User: An arginine sits on a strand of ApaG, the Co2+/Mg2+ efflux protein from a Gammaproteobacteria bacterium, in a site otherwise rich in small and hydrophobic residues. What makes a nanobody suit this site?

The target sequence: MEASEFIKIDVTTSYIREQSDPVCGRYVFSYSIKIRNDGDERVRLLRRYWHIRDEIGKIQEVNGDGVVGQKPVILPKQTFEYTSAAIISTETGTMRGNYEMEYLSGEKFIAPVDPFLLAIPHVTH

The starting nanobody, numbered sequentially along its chain: EVQLVESGGGLVQAGGSLRLSCVASGIEVGTSTLAWYRQPPGNERDWVATIVLSVKYYADSVKGRFTVSRDNAKNTLYLQMNSLEPEDTATYYCWDYYREIWGQGTLVTVSS

Structure prediction before any mutation:
């Protein structure tokens, strides 16, 4: 039984037209993430990792402490939510990654984030 | 080359206000995730505020008193600090979230 099985992650994305510039190949997306702790122990989010791939194969990788400046503690049955941004060079791309989490004991584990799509409206595939 | 240059620090009386500026080059402030941190004398850097898209996040200790904002035309990030307390005394740093680049800092001293 993996500790990550108790961490439920939901992602919602949006294309941000007013901050994008398609002529210059800049497509800005927001991603809003809800992290729910279905386990019995508090956890703290320590680090994030993102793998971002556009449709022509360009890859961006992000490794860093916390999210949006925070290392939130998520108590049993609580949800933490935040929004951040990704910029890609094509109308579509994919994101995946994980969070490094920590129990009160100091024991660490990885909570994976399944791949999700970044796409402008009106574009399929 | 990305550079962040803070300014606007100084000496201010408790209860007063200051606005800090962080002028960026080599990145576009309007599409970046940027933050303010502060380092009180003899202490570690503490997170203050983050701006991402139209969303703003604040540390509990500054909520309601500080406002982060940006001016894309001037490629500048701001921190408006109101109702300053002596505990706000620190060197304030601008920080690029994804590139993990710091500015040189600007000192704010709040006297009682």
């Amino acid at each position: 039984m993996e500790a990550s099985e108790f961490i439920k992650i939901d992602v919602t994305t949006s294309y941000i037209r007013e901050q994008s510039d398609p002529v210059c190949g800049r497509y800005v997306f927001s991603y809003s993430i809800k992290i729910r702790n279905d386990g019995d122990e508090r956890v703290r989010l320590l680090r994030r990792y993102w793998h971002i791939r556009d449709e022509i194969g360009k890859i961006q990788e992000v490794n860093g402490d916390g999210v949006v400046g925070q290392k939130p503690v998520i108590l049993p049955k609580q949800t933490f939510e935040y929004t951040s941004a990704a910029i890609i060079s094509t109308e579509t791309g994919t994101m995946r990654g994980n969070y490094e989490m920590e129990y009160l004991s100091g024991e660490k584990f990885i909570a994976p984030v399944d791949p999700f799509l970044l796409a402008i409206p009106h574009v399929t595939h | 080359e990305v550079q962040l240059v803070e300014s606007g620090g100084g000496l201010v009386q408790a209860g007063g206000s200051l606005r800090l500026s962080c002028v960026a080059s080599g990145i576009e402030v309007g599409t970046s995730t940027l933050a303010w941190y502060r380092q009180p004398p003899g202490n570690e850097r503490d997170w203050v505020a983050t701006i991402v898209l139209s969303v703003k996040y604040y540390a509990d200790s500054v909520k309601g008193r500080f406002t982060v904002s940006r001016d894309n035309a001037k490629n500048t990030l701001y921190l408006q600090m109101n109702s300053l307390e002596p505990e706000d005394t620190a060197t304030y740093y601008c920080w690029d979230y994804y590139r993990e680049i710091w500015g040189q800092g600007t000192l704010v001293t709040v006297s009682s």

Reply: The structures and affinity changes here all come from a prediction model, so they are plausible estimates and not measurements. At the start, the binder's CDR3 meets that arginine, target Arg48, through Tyr97. CDR2 lies across target Val68 and the strand from Thr83 to Ala85, while Glu28 in CDR1 pairs with target Arg26.

User: What does Tyr57Phe do in the binder's CDR2?

Reply: Predicted affinity falls sharply. Tyr57 rests against target Val68 and hydrogen-bonds to the backbone of target Thr83. Phenylalanine lacks the hydroxyl, so losing that bond is a likely cause, though the variant cannot be placed reliably on the target.

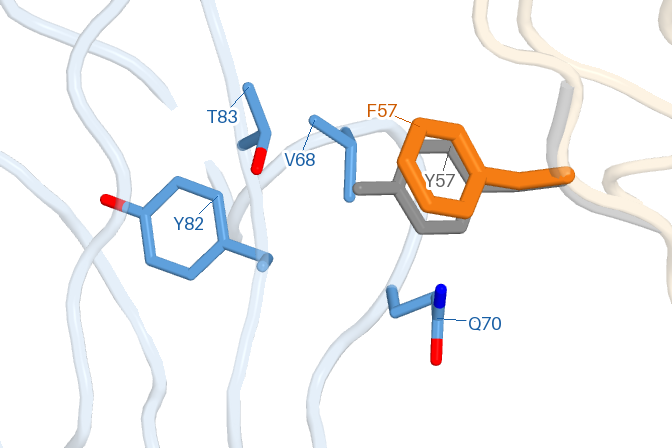
Tyr57Phe overlaid on the parent's pose, with the old side chain gray, the new one orange, and target Val68, Gln70, Tyr82 and Thr83 blue. Only one of the repeated predictions is pictured each time, with dashes for its possible hydrogen bonds; the text goes by what most predictions agree on, which may be fewer bonds.

User: And Thr31Leu/Leu53Tyr?

Reply: The pair is expected to reduce affinity. Binder Thr31 only grazes the target, while Leu53 fits against target Ile16, Ser30 and Ala85. Larger side chains may crowd this patch, but the new pose is uncertain and neither substitution can be singled out.

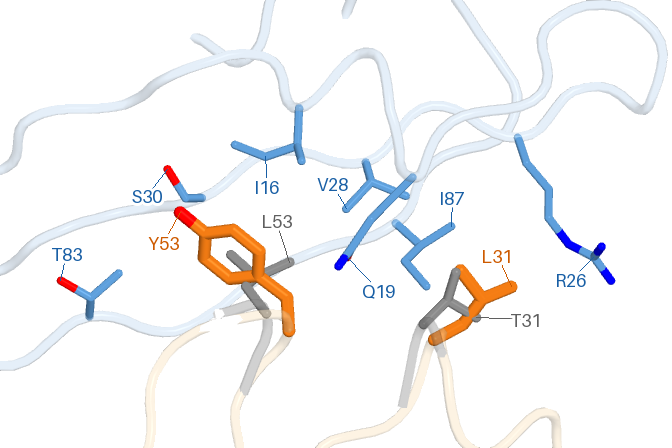
Thr31Leu/Leu53Tyr near target Ile16, Gln19, Arg26, Ser30 and Ile87.

User: What about Glu28Ile in CDR1?

Reply: Predicted affinity is about unchanged, so the starting design remains the parent. The salt bridge to target Arg26 gives way to packing against the same residue, and binder Thr31 gains contact with target Val28. The new packing may offset the lost charge pair.

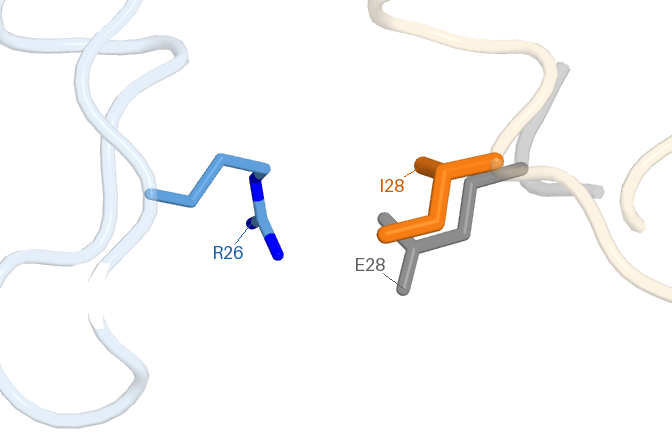
Glu28Ile beside target Arg26.

User: How does Tyr98Glu fare in CDR3?

Reply: Predicted affinity rises, and this variant becomes the parent. Tyr98 lies against target Val62 and hydrogen-bonds to Ser84 and the Ala85 backbone, whereas glutamate only brushes target Arg48 and Ala85. These contacts do not explain the gain, though a negative charge near the arginine may help.

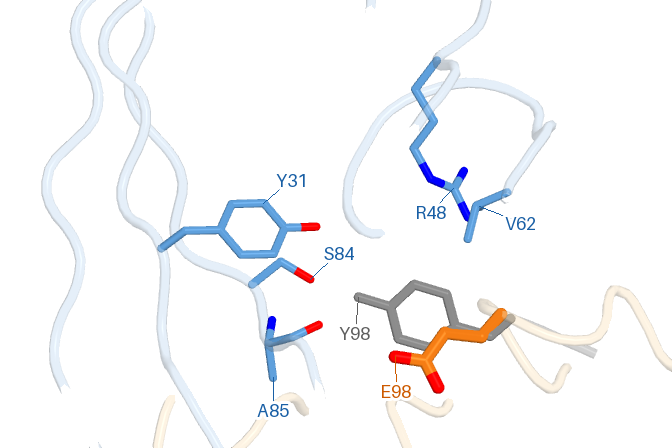
Tyr98Glu with target Arg48, Val62, Ser84 and Ala85.

User: And Tyr97Ser next door?

Reply: Expected affinity holds roughly level, and the parent stays. Serine gives up the ring's packing against target Arg48, Val67 and Val68 but still hydrogen-bonds to Arg48. New hydrogen bonds from binder Thr33, Tyr37 and Glu100 may compensate.

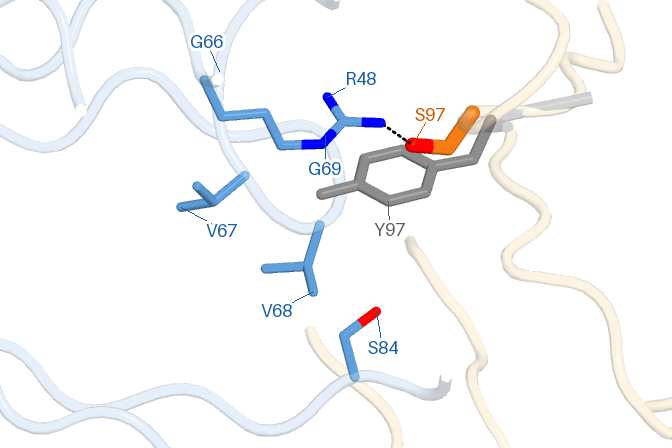
Tyr97Ser with target Arg48, Val67 and Val68.

User: What happens with Ser54Gly/Glu98Leu?

Reply: Predicted affinity drops steeply. Binder Ser54 has no lasting target contact and Glu98 only faint ones, and the variant has no dependable pose, so contacts explain little. Glycine might loosen CDR2, or leucine might remove a useful charge near target Arg48.

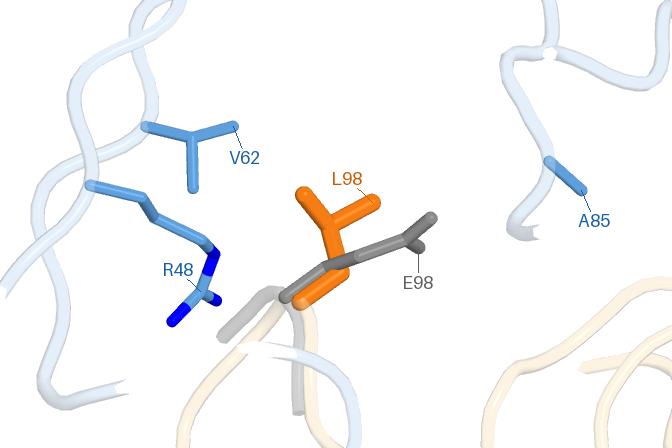
Glu98Leu with target Arg48, Val62 and Ala85.

User: What about Tyr57Pro?

Reply: It is expected to reduce affinity greatly. Proline cannot supply tyrosine's hydrogen bond to the target Thr83 backbone, and it may also distort the binder's own backbone. How this variant would sit is unclear.

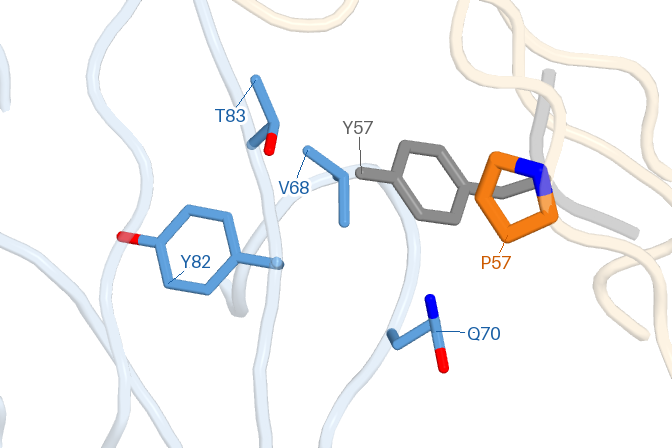
Tyr57Pro with target Val68, Gln70, Tyr82 and Thr83.

User: And Tyr57Asn?

Reply: Predicted affinity falls, though less than with phenylalanine or proline. Asparagine keeps both the contact with target Val68 and the bond to Thr83, which may soften the loss. Elsewhere some contacts form, but binder Glu28 loses its salt bridge, and Trp47 and Val52 lose their packing against target Gly69 and Ser84, respectively.

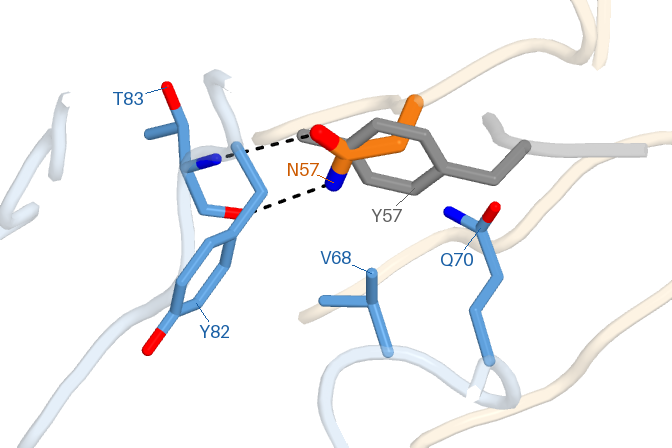
Tyr57Asn with target Val68, Gln70, Tyr82 and Thr83.

User: What does Tyr97Asp do?

Reply: It is expected to enhance affinity and is carried forward. The tyrosine's packing and hydrogen bonds are exchanged for a salt bridge with target Arg48. Since neutral serine makes little difference here, the gain probably comes from the charge more than from the smaller size.

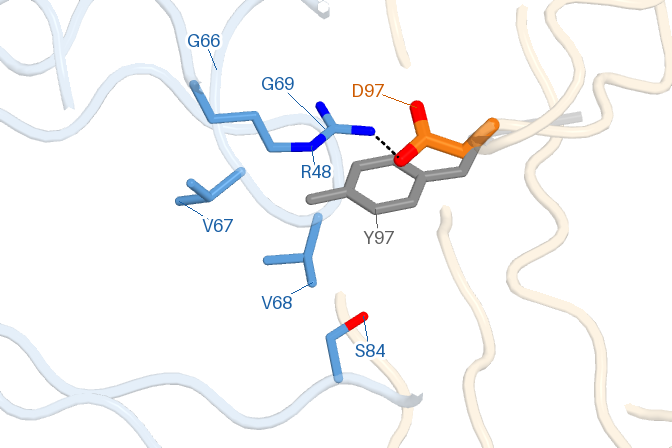
Tyr97Asp with target Arg48, Val67 and Val68.

User: How about Glu28Ile/Glu100Gln?

Reply: Predicted affinity rises, making this the new parent. Binder Ile28 again leans on target Arg26 in place of the salt bridge, and Gln100 skims target Asp65 as well as Asn63 and Gly64. Removing a negative charge near that aspartate may help. Glu28Ile alone is neutral in the starting design, which hints at Gln100 without isolating it in this background.

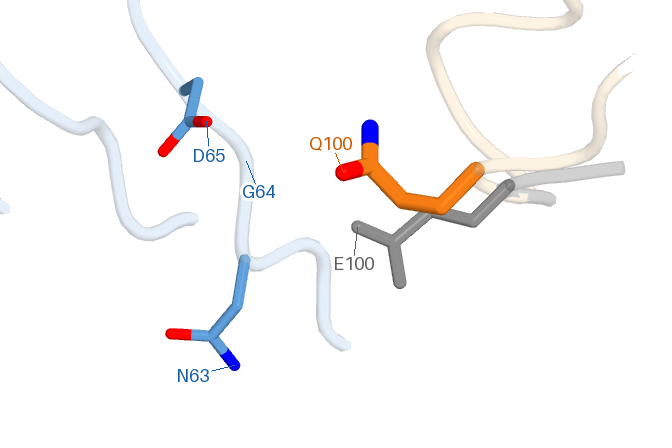
Glu100Gln with target Asn63, Gly64 and Asp65.

User: And Tyr57Trp?

Reply: Modelled affinity falls a long way. Tryptophan presses against target Val68 and Tyr82 but loses the bond to the Thr83 backbone. Extra aromatic surface apparently cannot replace it.

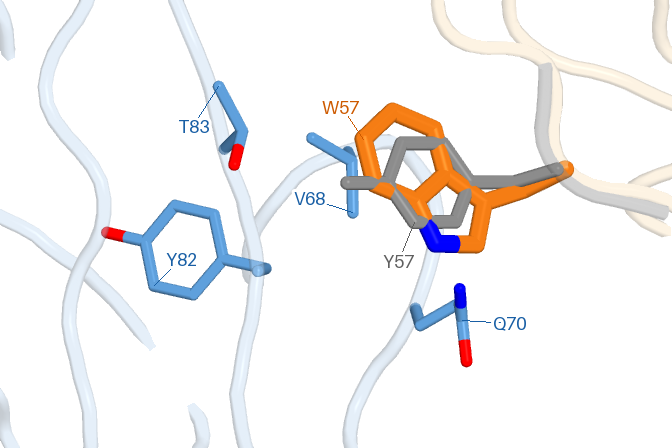
Tyr57Trp with target Val68, Gln70, Tyr82 and Thr83.

User: What follows from Asp97Arg?

Reply: A large drop in predicted affinity. The salt bridge disappears, and a positive charge now sits close to target Arg48. The new arginine hydrogen-bonds to target Ser84 and the Ala85 backbone, but the charge reversal seems to outweigh that.

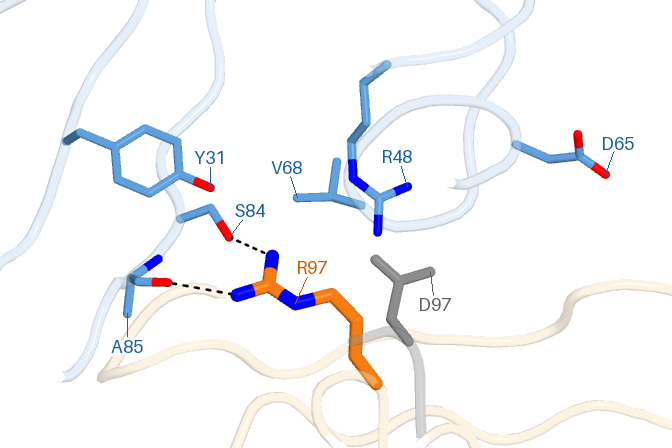
Asp97Arg with target Arg48, Ser84 and Ala85.

User: What about Ile28Ser/Tyr57Arg?

Reply: Together they are expected to reduce affinity severely. Binder Ser28 lets go of target Arg26. Arg57 reaches target Gln70, Phe80 and the Glu81 backbone instead of Val68 and Thr83. That fits the other losses at position 57, although either substitution could contribute.

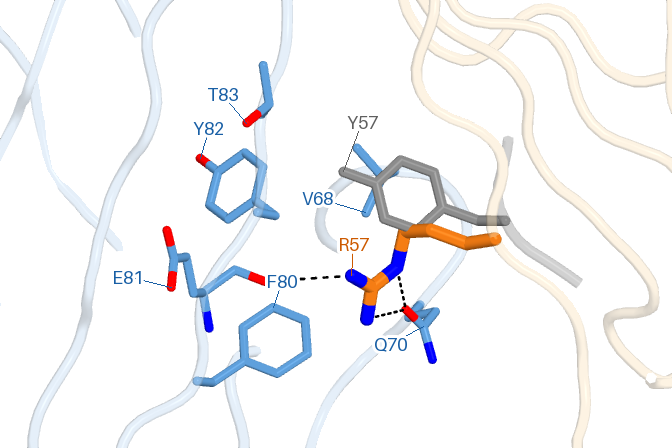
Tyr57Arg with target Val68, Gln70, Phe80, Glu81 and Thr83.

User: And Thr50Ile in CDR2?

Reply: Predicted affinity falls sharply. Both side chains touch target Val68, but only threonine hydrogen-bonds to its backbone. Isoleucine probably leaves a polar backbone group covered and without a partner.

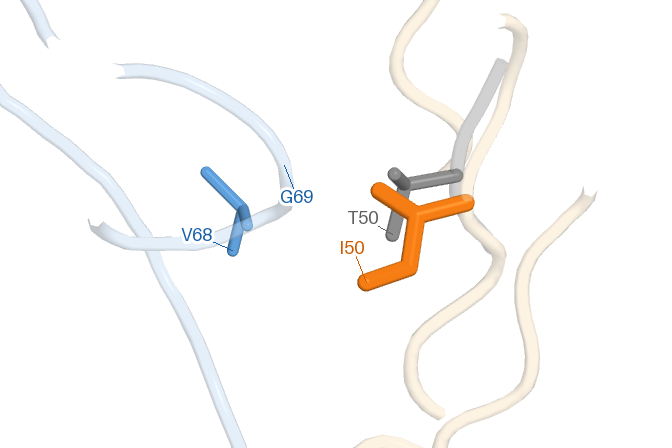
Thr50Ile with target Val68 and Gly69.

User: How does Thr33Val/Glu98His fare?

Reply: This variant is expected to enhance affinity and becomes the parent. Binder Val33 gives up threonine's hydrogen bond to target Ser84. His98 replaces glutamate's faint contacts by settling against target Val62 and bonding to the Ala85 backbone, while binder Thr31 and Leu53 gain packing. A closer fit may help, but Tyr98 makes similar contacts and trails glutamate, so histidine cannot simply take the credit.

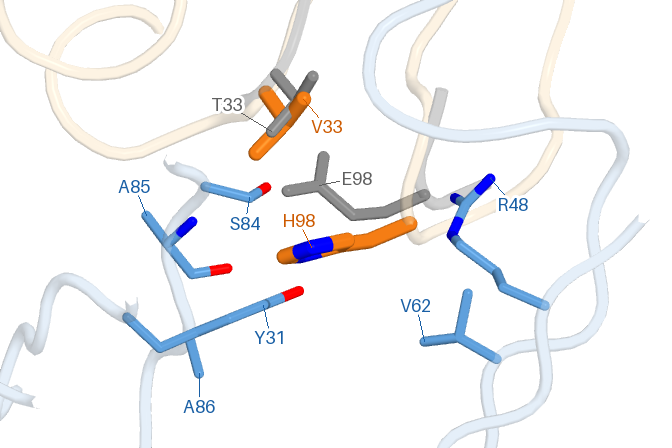
Thr33Val/Glu98His with target Arg48, Val62, Ser84 and Ala85.

User: What does Val52Ile do?

Reply: Expected affinity falls greatly. Isoleucine keeps valine's contacts with target Ser84 and Ala85 and adds Val68, yet binder Asp97 loses its backbone hydrogen bond with target Arg48. The extra methylene may wedge a snug interface out of position.

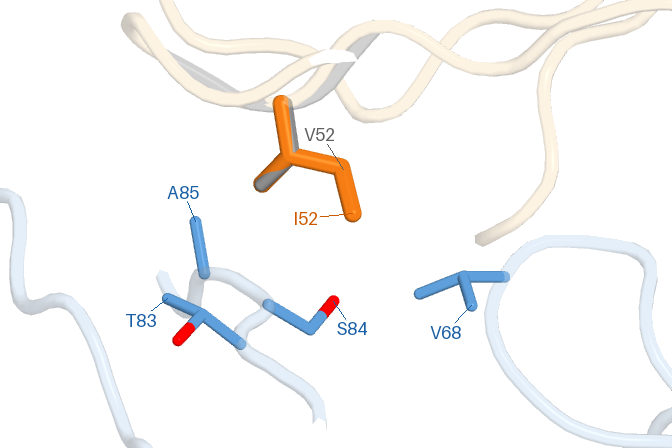
Val52Ile with target Val68, Thr83, Ser84 and Ala85.

User: And Val33Thr/Gln100Glu?

Reply: Restoring these starting residues lowers predicted affinity, so the parent stays. Before and after, binder position 33 only grazes target Ser84, and position 100 target Asn63 and Gly64. Such light contacts do not explain the loss, though renewed negative charge near target Asp65 could contribute.

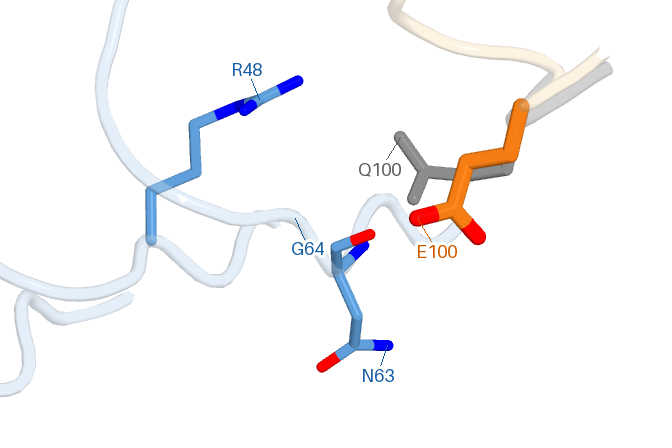
Gln100Glu with target Arg48, Asn63 and Gly64.

User: What about Thr50Asp/Asp97Lys?

Reply: Predicted affinity drops far below the parent's, and no trustworthy pose emerges. Aspartate puts a charge where threonine bonds to the target Val68 backbone, and lysine replaces the partner of target Arg48 with a like charge. Either could be responsible.

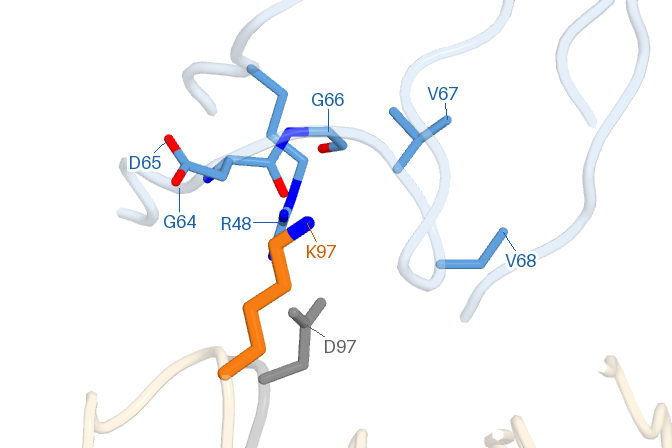
Asp97Lys overlaid on the parent's pose, with target Arg48 and Gly64 through Val68.

User: Which design comes out best overall?

Reply: The one carrying Glu28Ile/Thr33Val/Tyr97Asp/Tyr98His/Glu100Gln. Its predicted affinity is far above the starting design's, and its interface is modelled with confidence.

Its sequence: EVQLVESGGGLVQAGGSLRLSCVASGIIVGTSVLAWYRQPPGNERDWVATIVLSVKYYADSVKGRFTVSRDNAKNTLYLQMNSLEPEDTATYYCWDDHRQIWGQGTLVTVSS

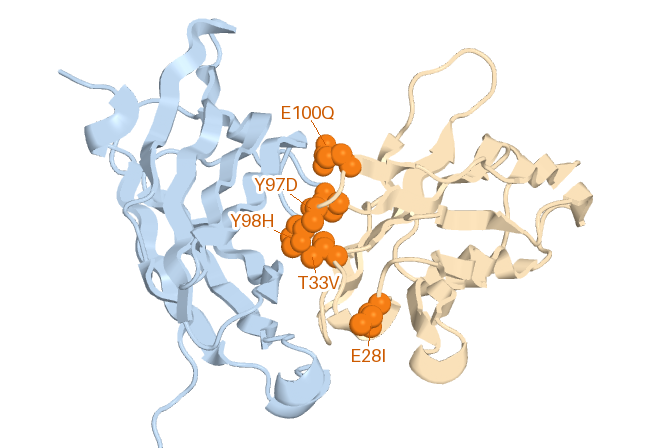
The whole final complex, with the target pale blue, the binder pale orange and the side chains that differ from the start as orange spheres.

User: So what does this target want from a binder?

Reply: The predictions favor a CDR2 that satisfies the target's backbone, with binder Thr50 bonding to target Val68 and binder Tyr57 to target Thr83. Around those bonds, compact Val52 covers target Ser84 and Ala85, Leu53 meets the patch at target Ile16, and framework Trp47, which no variant tests, lies over target Gly69 and Gln70.

In CDR3 they favor aspartate at 97, opposite target Arg48. Binder His98 and Gln100, along with Ile28 and Val33 in CDR1, are favored too, though their gains come only in pairs. The predictions argue against a positive charge at 97, extra bulk at 52, and any exchange at 50 or 57 that gives up a hydrogen bond to the target's backbone.